# A minibinder for a Pseudoalteromonas sulphotransferase domain

The target is a sulphotransferase Stf0 domain-containing protein from Pseudoalteromonas. Its site is mostly helical, mixing nonpolar side chains with polar and charged ones.

Target sequence: MFSGQIERFVILSAPRSGSNMLCTMLQSHPDILCHHEIFNPKGVFYALSLRGGEFSVANDIRHRDAQPLSCLERIWQLDLGHKAVGFKMTHCQNQTVFSRLLHDSSIKKIILERRNQLKVHVSKLIAEQSGVWEDYGVSPPQARCQVKVDIQQLQTDIALNKSYYQHIRDTLHSSGQEWCEVEYEAIKTSSQQRIVLEFLNMSNAPLIAQSRKQTPRDLREVIANYQELLCCDEPALRSQLTSLEG

Starting binder: MDVDEILKNGKITITFDGDKVELIAEDKDIRKKLEEEMADKLKSSGSNKFTIDASNLFVIAQFISDILKQR

Predicted complex (target, then binder):
């Protein structure tokens, strides 16, 4: 029988925080199997390499939703020869699974956060308008999108994301769990990658992303009311609006 | 269900005052269930108004989402 235990992990992030990039980077490691959103209401999104072959996305939804904890156990058991198996989960997905994941200390938690929350919000608006939620480099270039930012909607999204991360961190802290923090803005640095791999008990290796950013570095290209926002008396908003990083 | 759908389908309006959130719930069933089951995370401040600490917004949103999914 094999001597090692399979590492089990979950990437927890708000939407539009770079979680697909992190998933594809982890999947590029020879010992890691990293799925996407297993508990997305619209599909069971396995690792990209599996979707075109042995796994059907659409046919598992009804069975998964009827027995979500059984689905979770099957995901852990289906390691396909890897030493670590994980997936990503965003807020407002299956709450029974989310609660189980947070309280099971045998499952490692990676919290992925994007510090520039304005770009998170703009990325969401672009995806909603275009219908394109992922870009892996094979799709035609999208038509130029112009989106209008409503300050109250932005505040709501930021507050929801902050409270989501606070809830996760409080729950993990109060249960005595350790977790790994990943900052989207540093995701491609060797130091961030090493920290994640060490947390997962994986050997150091170069990690290769397959996804592209959908939000331009310069938000003037995509925000129709950019000048209105720039004149707003909010230093934090102005800072995020003019930042080319993130 | 994302946050925008939760707010729209639940007929929820949110206004911010610092770290406090004023939540207006037009749906009677949602109001009643918030008062019954989430009393430790909100205060009633009018017939259809609640005050929440912003740190509880995610938990409240998930509760509303669960109500909407059962309809």
């Amino acid at each position: 029988m094999f001597s090692g235990q399979i590492e089990r992990f979950v990437i927890l992030s708000a939407p539009r925080s770079g979680s697909n990039m992190l998933c594809t980077m982890l999947q590029s490691h020879p010992d890691i199997l990293c799925h996407h959103e297993i508990f997305n209401p619209k599909g069971v999104f396995y690792a990209l390499s599996l979707r075109g072959g042995e796994f059907s996305v659409a046919n598992d939804i009804r069975h998964r939703d009827a027995q979500p904890l059984s689905c979770l156990e099957r995901i852990w058991q289906l390691d396909l020869g890897h030493k670590a198996v994980g997936f990503k989960m965003t807020h407002c997905q299956n709450q029974t699974v989310f609660s189980r994941l947070l309280h099971d200390s045998s499952i490692k938690k990676i919290i992925l956060e994007r510090r520039n929350q304005l770009k998170v919000h703009v990325s969401k608006l672009i995806a909603e308008q275009s219908g394109v939620w992922e870009d892996y480099g094979v799709s035609p270039p999208q038509a130029r999108c112009q989106v209008k930012v409503d300050i109250q909607q932005l505040q709501t999204d930021i507050a929801l994301n902050k409270s989501y991360y606070q809830h996760i961190r409080d729950t993990l802290h109060s249960s005595g769990q350790e977790w790994c923090e990943v900052e989207y803005e540093a995701i491609k640095t060797s130091s961030q990658q090493r920290i994640v791999l060490e947390f997962l008990n994986m050997s150091n290796a170069p990690l290769i992303a397959q996804s592209r950013k959908q939000t331009p570095r310069d938000l003037r290209e995509v925000i129709a009311n950019y000048q209105e926002l720039l004149c707003c008396d909010e230093p934090a908003l102005r800072s995020q609006l003019t930042s080319l990083e993130g | 269900m994302d946050v925008d759908e939760i707010l729209k389908n639940g007929k929820i309006t949110i206004t911010f005052d610092g770290d406090k959130v004023e939540l207006i719930a037009e749906d009677k069933d949602i109001r009643k269930k918030l008062e019954e089951e989430m009393a430790d995370k909100l205060k009633s401040s009018g017939s259809n108004k609640f005050t929440i600490d912003a740190s509880n917004l995610f938990v409240i949103a998930q509760f509303i989402s669960d109500i909407l999914k059962q309809r």

Nothing here is measured: all structures and effects on binding are a model's predictions. Each variant is made from the baseline, the best design so far. Mutations are always in the 71-residue binder, and the residues they contact are the target's, as is every residue numbered above 71.

## The central patch and its charged edge

Binder D4 forms a salt bridge with target K124, I14 grazes Q152 and T156, and L57 rests on A159 and L160. With D4R+I14Q+L57F, would binding remain the same?

No, predicted binding falls sharply, and no reliable pose emerges. Arginine may repel K124 and phenylalanine may crowd the patch, but their effects cannot be separated.

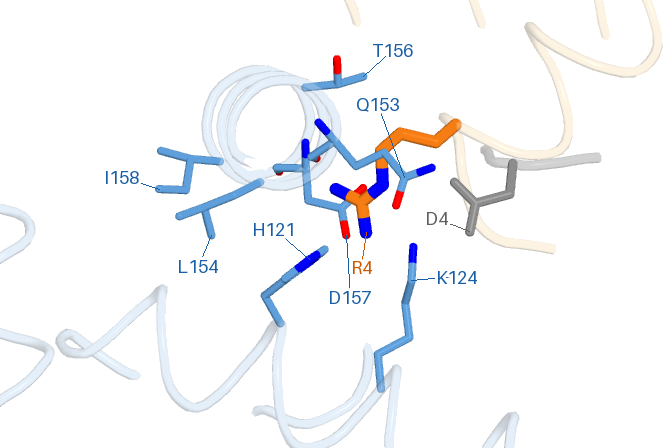
D4R overlaid on the earlier pose near target K124 and D157, with the old side chain gray, the new one orange and target residues blue. Each close-up shows one of several predicted models, with close polar atoms joined by dashes; the text counts only contacts that most of the models share.

Binder F16 lies against Q155, T156 and A159, A54 brushes A159 and S163, and F58 nestles among H91, F98, L160, S163, Y164 and H167. True or false: F16A+A54S+F58V outperforms the baseline?

False: it is predicted to do far worse, with no dependable placement. Shrinking both aromatic side chains probably removes much of the buried surface.

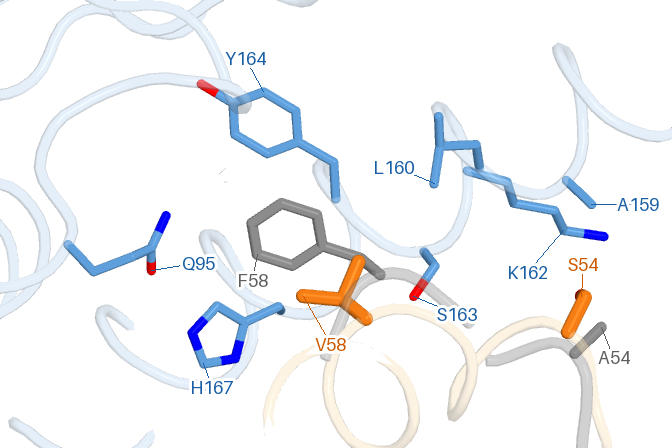
F58V and A54S near target A159, S163, Y164 and H167.

Binder D4 pairs with K124, L57 covers A159 and L160, D66 skims Q95, and K69 skims C92 and Q93. If we make D4G+L57V+D66G+K69Y, do we lose affinity?

Yes, predicted affinity falls. G4 loses the salt bridge, and V57 keeps L160 but leaves A159. New backbone hydrogen bonds to S163 and Q95 apparently fail to compensate, and the glycines may weaken their helices.

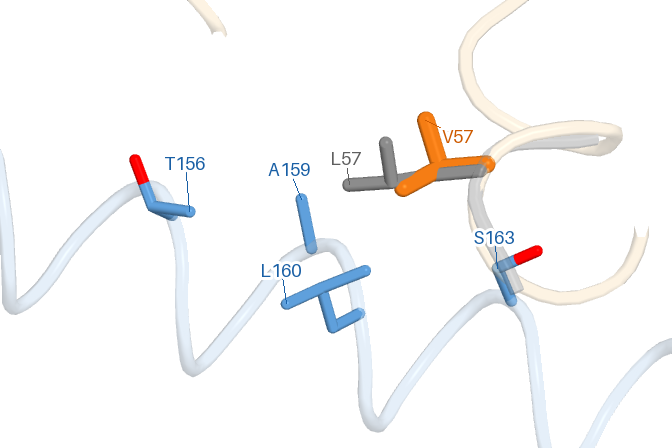
L57V beside target A159, L160 and S163.

Binder F16 and L57 share target A159, while Q62 leans on Q95 and hydrogen-bonds to the C92 backbone. Could F16H+L57Y+Q62R cost the binder some grip?

Yes, the modelled grip loosens greatly and the pose becomes uncertain. More polar rings may suit the nonpolar surface around A159 poorly.

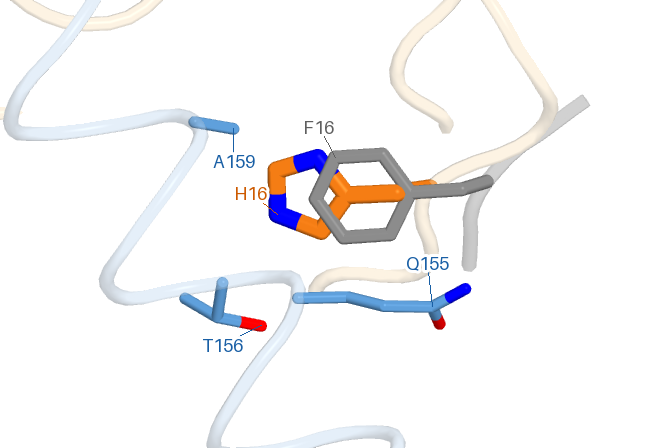
F16H overlaid on the earlier pose beside target Q155, T156 and A159.

Binder M1 grazes C92, while A54 sits at the margin of the A159 patch that L57 covers. Following M1H+A54R+L57R, how does binding compare with the baseline?

It is predicted to be far worse, with no convincing pose. Long, charged arginines are probably costly to bury here.

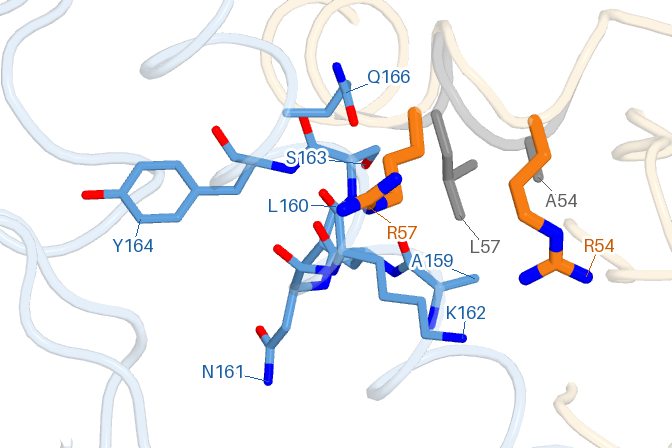
L57R and A54R overlaid on the earlier pose near target A159, L160 and S163.

## The binder's third helix and its surroundings

Binder D2 lies near the like-charged E128, D66 just reaches Q95, and D53 and S65 have no steady partners. True or false: D2N+D53H+S65A+D66E changes binding very little?

False: predicted binding improves, and this becomes the baseline. The longer E66 settles against Q95, while N2, H53 and A65 make no steady contact. Better reach, less repulsion from E128 and alanine's preference for helices could each contribute.

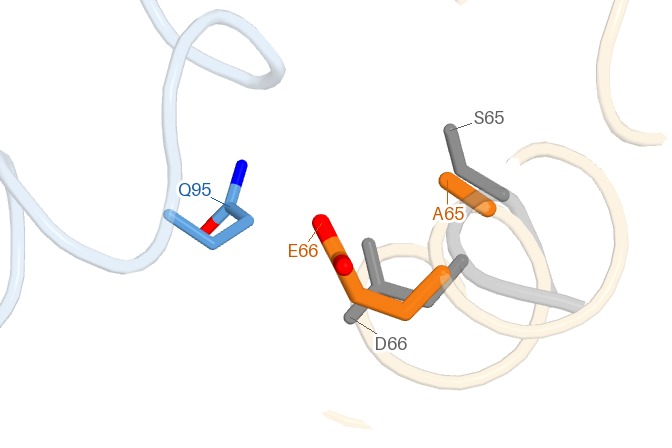
D66E and S65A with target Q95.

Binder D4 pairs with K124, F58 fills its aromatic pocket, Q62 now hydrogen-bonds to Q95, and K69 has no steady partner. If D4S+F58W+Q62H+K69W were the only difference, would binding stay the same?

No, computed binding drops steeply, leaving no trustworthy pose. Tryptophan may be too large for the pocket, though the other mutations could also matter.

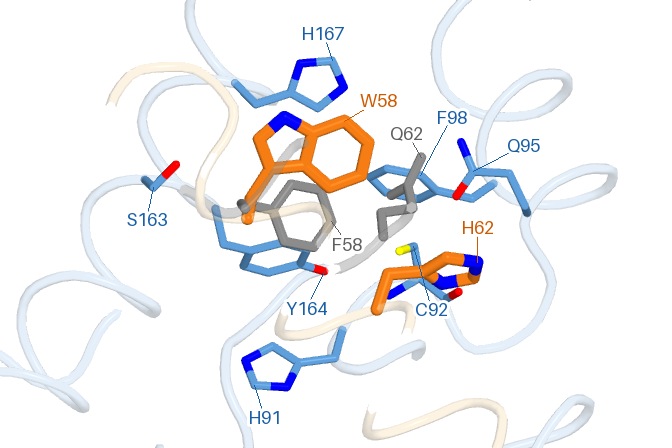
F58W and Q62H near target H91, Q95, F98 and Y164.

Binder I6 brushes C92, L57 and F58 cover the central patch and make backbone hydrogen bonds to S163, and Q62 meets Q95. True or false: I6V+L57S+F58L+Q62N beats the baseline?

False: it is expected to bind far worse, and its placement is unresolved. Smaller side chains at 57 and 58 probably leave the centre underfilled.

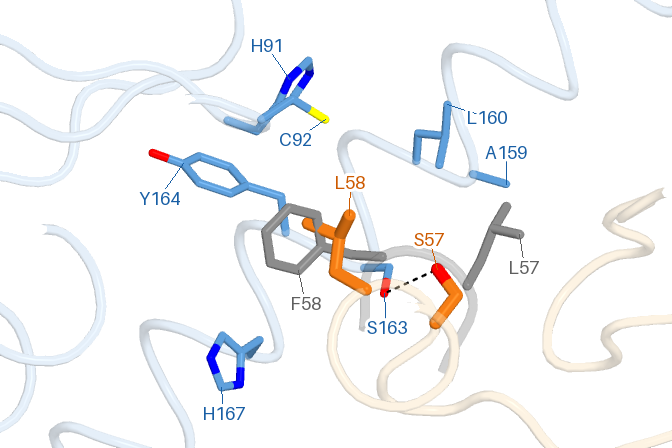
F58L and L57S near target H91, L160, S163 and Y164.

Binder I6 and N56 lightly touch C92 and S163 respectively, S55 has a backbone hydrogen bond to S163, and Q62 bonds to Q95. Do we lose affinity with I6S+S55P+N56L+Q62Y?

Yes, predicted affinity falls heavily. Tyrosine may fit poorly beside Q95, but without a reliable pose the cause stays open.

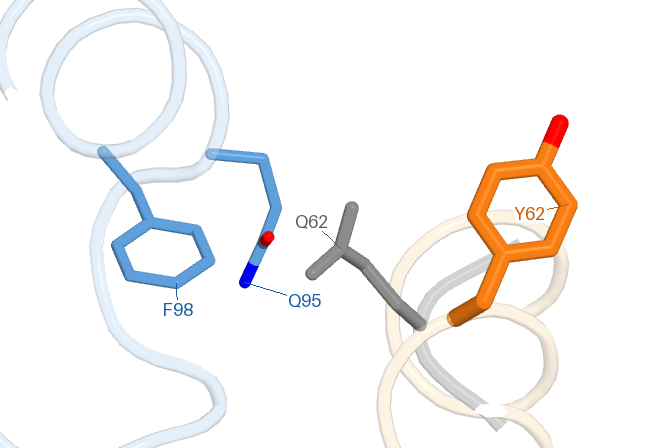
Q62Y overlaid on the earlier pose beside target Q95 and F98.

Binder F16 spans Q155, T156 and A159, S55 bonds to S163, V59 rests on H167, and Q70 has no steady partner. Could F16K+S55P+V59E+Q70N loosen the grip?

Yes, the predicted grip is much weaker. K16 retains only A159, and Q62 shifts its packing from Q95 to C92. P55 reaches Q166 and E59 hydrogen-bonds to H167, but placing charges at formerly nonpolar contacts probably outweighs these gains.

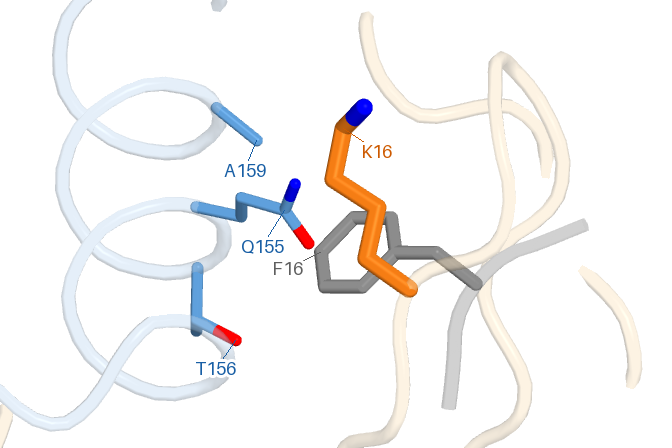
F16K beside target Q155, T156 and A159.

## The binder's first helix and strand

Binder V3 touches L160, D4 pairs with K124 near the acidic E128 and D157, I6 grazes C92, and T15 has no steady partner. After V3P+D4E+I6V+T15K, how does binding compare?

It is predicted to be better, making this the baseline. P3 meets C92, and E4 keeps the salt bridge while reaching L160 and avoiding E128. Binder L7 now lies against T156 and L160, suggesting a better-seated first helix.

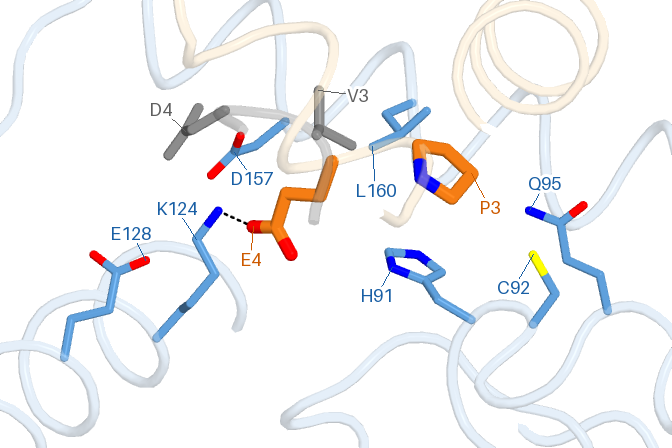
D4E and V3P near target C92, K124 and L160, with the old binder overlaid on the new pose.

Binder L7 contacts T156 and L160, K8 forms a salt bridge with E128 near K124, and F16 covers Q155, T156 and A159. True or false: L7S+K8H+F16N makes little difference?

False: modelled binding deteriorates severely, with no settled pose. Small polar residues probably cannot replace the packing of L7 and F16, and losing K8's charge may add to the cost.

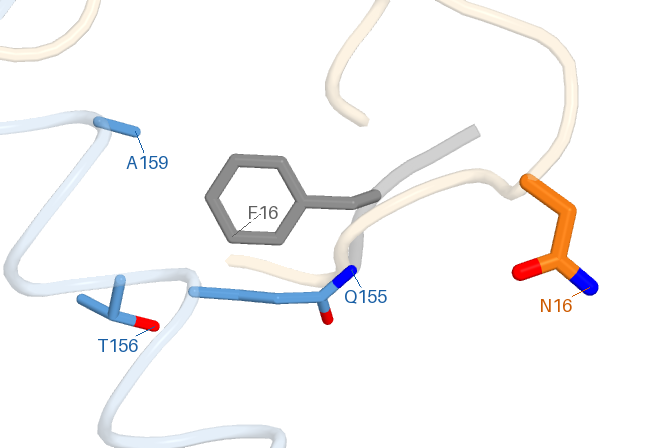
F16N overlaid on the earlier pose near target Q155, T156 and A159.

Binder E4 contacts K124 and L160 near the like-charged D157, V21 has no steady partner, and S55 now skims S163 and Q166. Would E4Y+V21I+S55A leave binding unchanged?

No, predicted binding increases, and these mutations join the baseline. Y4 trades the salt bridge for packing against Q153 and T156. Binder P3 reaches H91 and L160, and I14 gains a backbone hydrogen bond to Q152, although L7 leaves T156 and F58 leaves L160. Removing an acid near D157 may help.

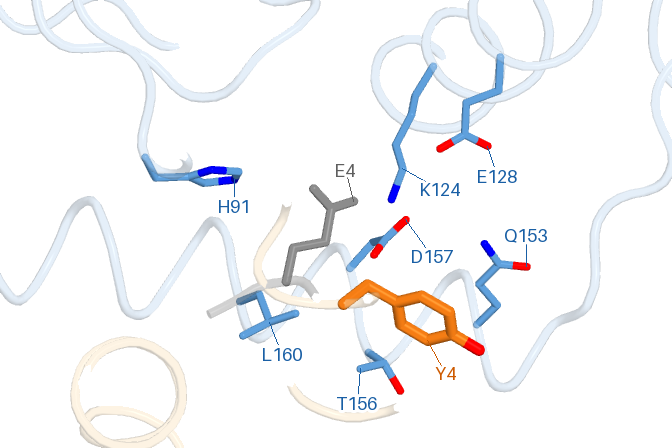
E4Y among target K124, Q153, T156 and D157.

## The flanks of the central patch

Binder M1 grazes C92, A55 and N56 brush S163, and A61 just reaches L160. True or false: M1F+A55S+N56R+A61P outperforms the baseline?

False: it is predicted to fall far behind, with no credible pose. Such light contacts explain little, but proline at 61 may distort the helix carrying F58.

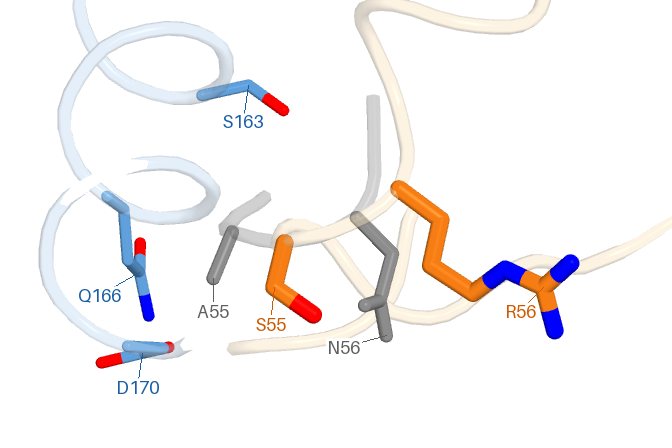
A55S and N56R near target S163, Q166 and D170.

Binder L57 covers A159 and L160, A61 skims L160, and Q62 and E66 lean on Q95. Does L57I+A61T+Q62F+E66N cost affinity?

Yes, computed affinity falls greatly. F62 spreads across C92, Q95 and F98, and T61 meets L160, but I57 loses A159. Binder Y4, L7 and I14 also lose contacts, suggesting that added bulk on one side displaces the other.

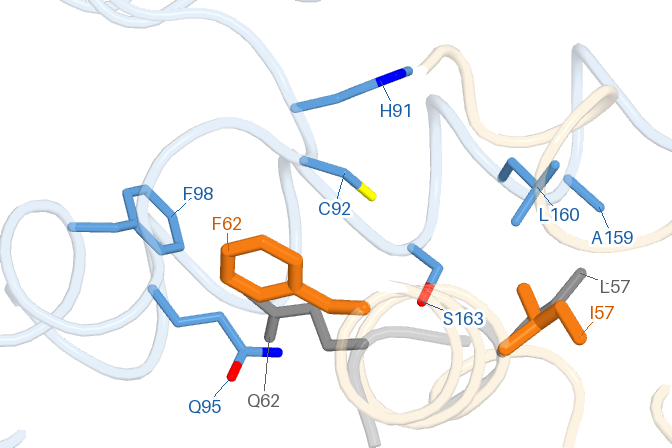
Q62F and L57I near target C92, Q95, F98 and L160.

Binder Y4 rests on Q153 and T156, I14 meets Q152 and T156, A55 brushes S163 and Q166, and Q62 holds Q95. Could Y4S+I14Q+A55N+Q62T weaken the grip?

No, the predicted grip is about the same, and the baseline is kept. S4 hydrogen-bonds to K124 and Q14 to T156, while N55 lies against Q166. These gains may offset the lost ring and T62's faint contact with Q95.

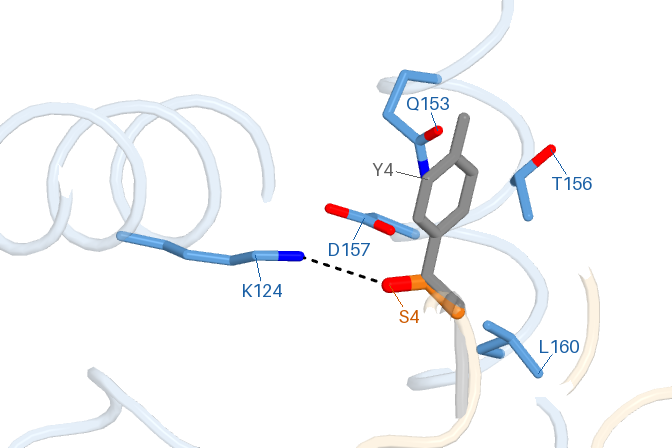
Y4S near target K124, Q153 and T156.

Binder P3 sits against H91 and L160, A55 skims S163 and Q166, A65 grazes Q95, and E66 rests on it. Following P3V+A55S+A65S+E66D, how does the binder compare?

It is predicted to bind far worse, without a dependable pose. Each mutation restores a starting residue, so the shifted interface may now rely on contacts such as those of P3 and E66.

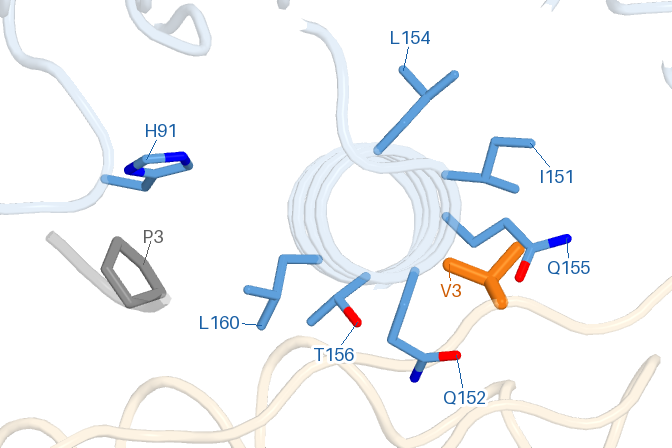
P3V overlaid on the earlier pose near target H91, T156 and L160.

## The whole interface

The best design carries D2N+V3P+D4Y+I6V+T15K+V21I+D53H+S55A+S65A+D66E. It is predicted to bind far better than the start, with a confidently modelled interface.

Final sequence: MNPYEVLKNGKITIKFDGDKIELIAEDKDIRKKLEEEMADKLKSSGSNKFTIHAANLFVIAQFIAEILKQR

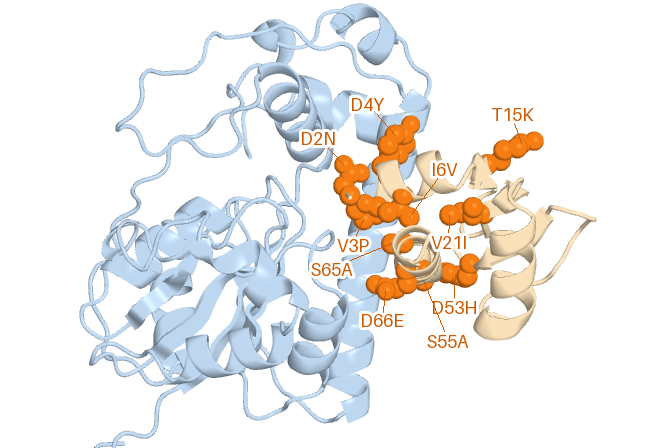
The final complex, with the target pale blue, the binder pale orange and side chains that differ from the start as orange spheres.

Because no mutation is tested alone, preferences at individual positions are inferences. The predictions favor a hydrophobic centre on the binder: F58 among target H91, F98, Y164 and H167, L57 on A159 and L160, and F16 across Q155, T156 and A159. Binder L7 and V59 extend this surface to L160 and H167.

Around that centre, they favor a compact proline at 3, a neutral residue at 2, and long polar side chains at 62 and 66 facing target Q95. Position 4 needs no salt bridge: tyrosine serves, as does serine alongside other changes.

The predictions argue against shrinking or charging the central residues, enlarging 57, 58 or 62, and putting proline or glycine within the third helix. They favor keeping both the first and third helices seated over adding contacts to either alone.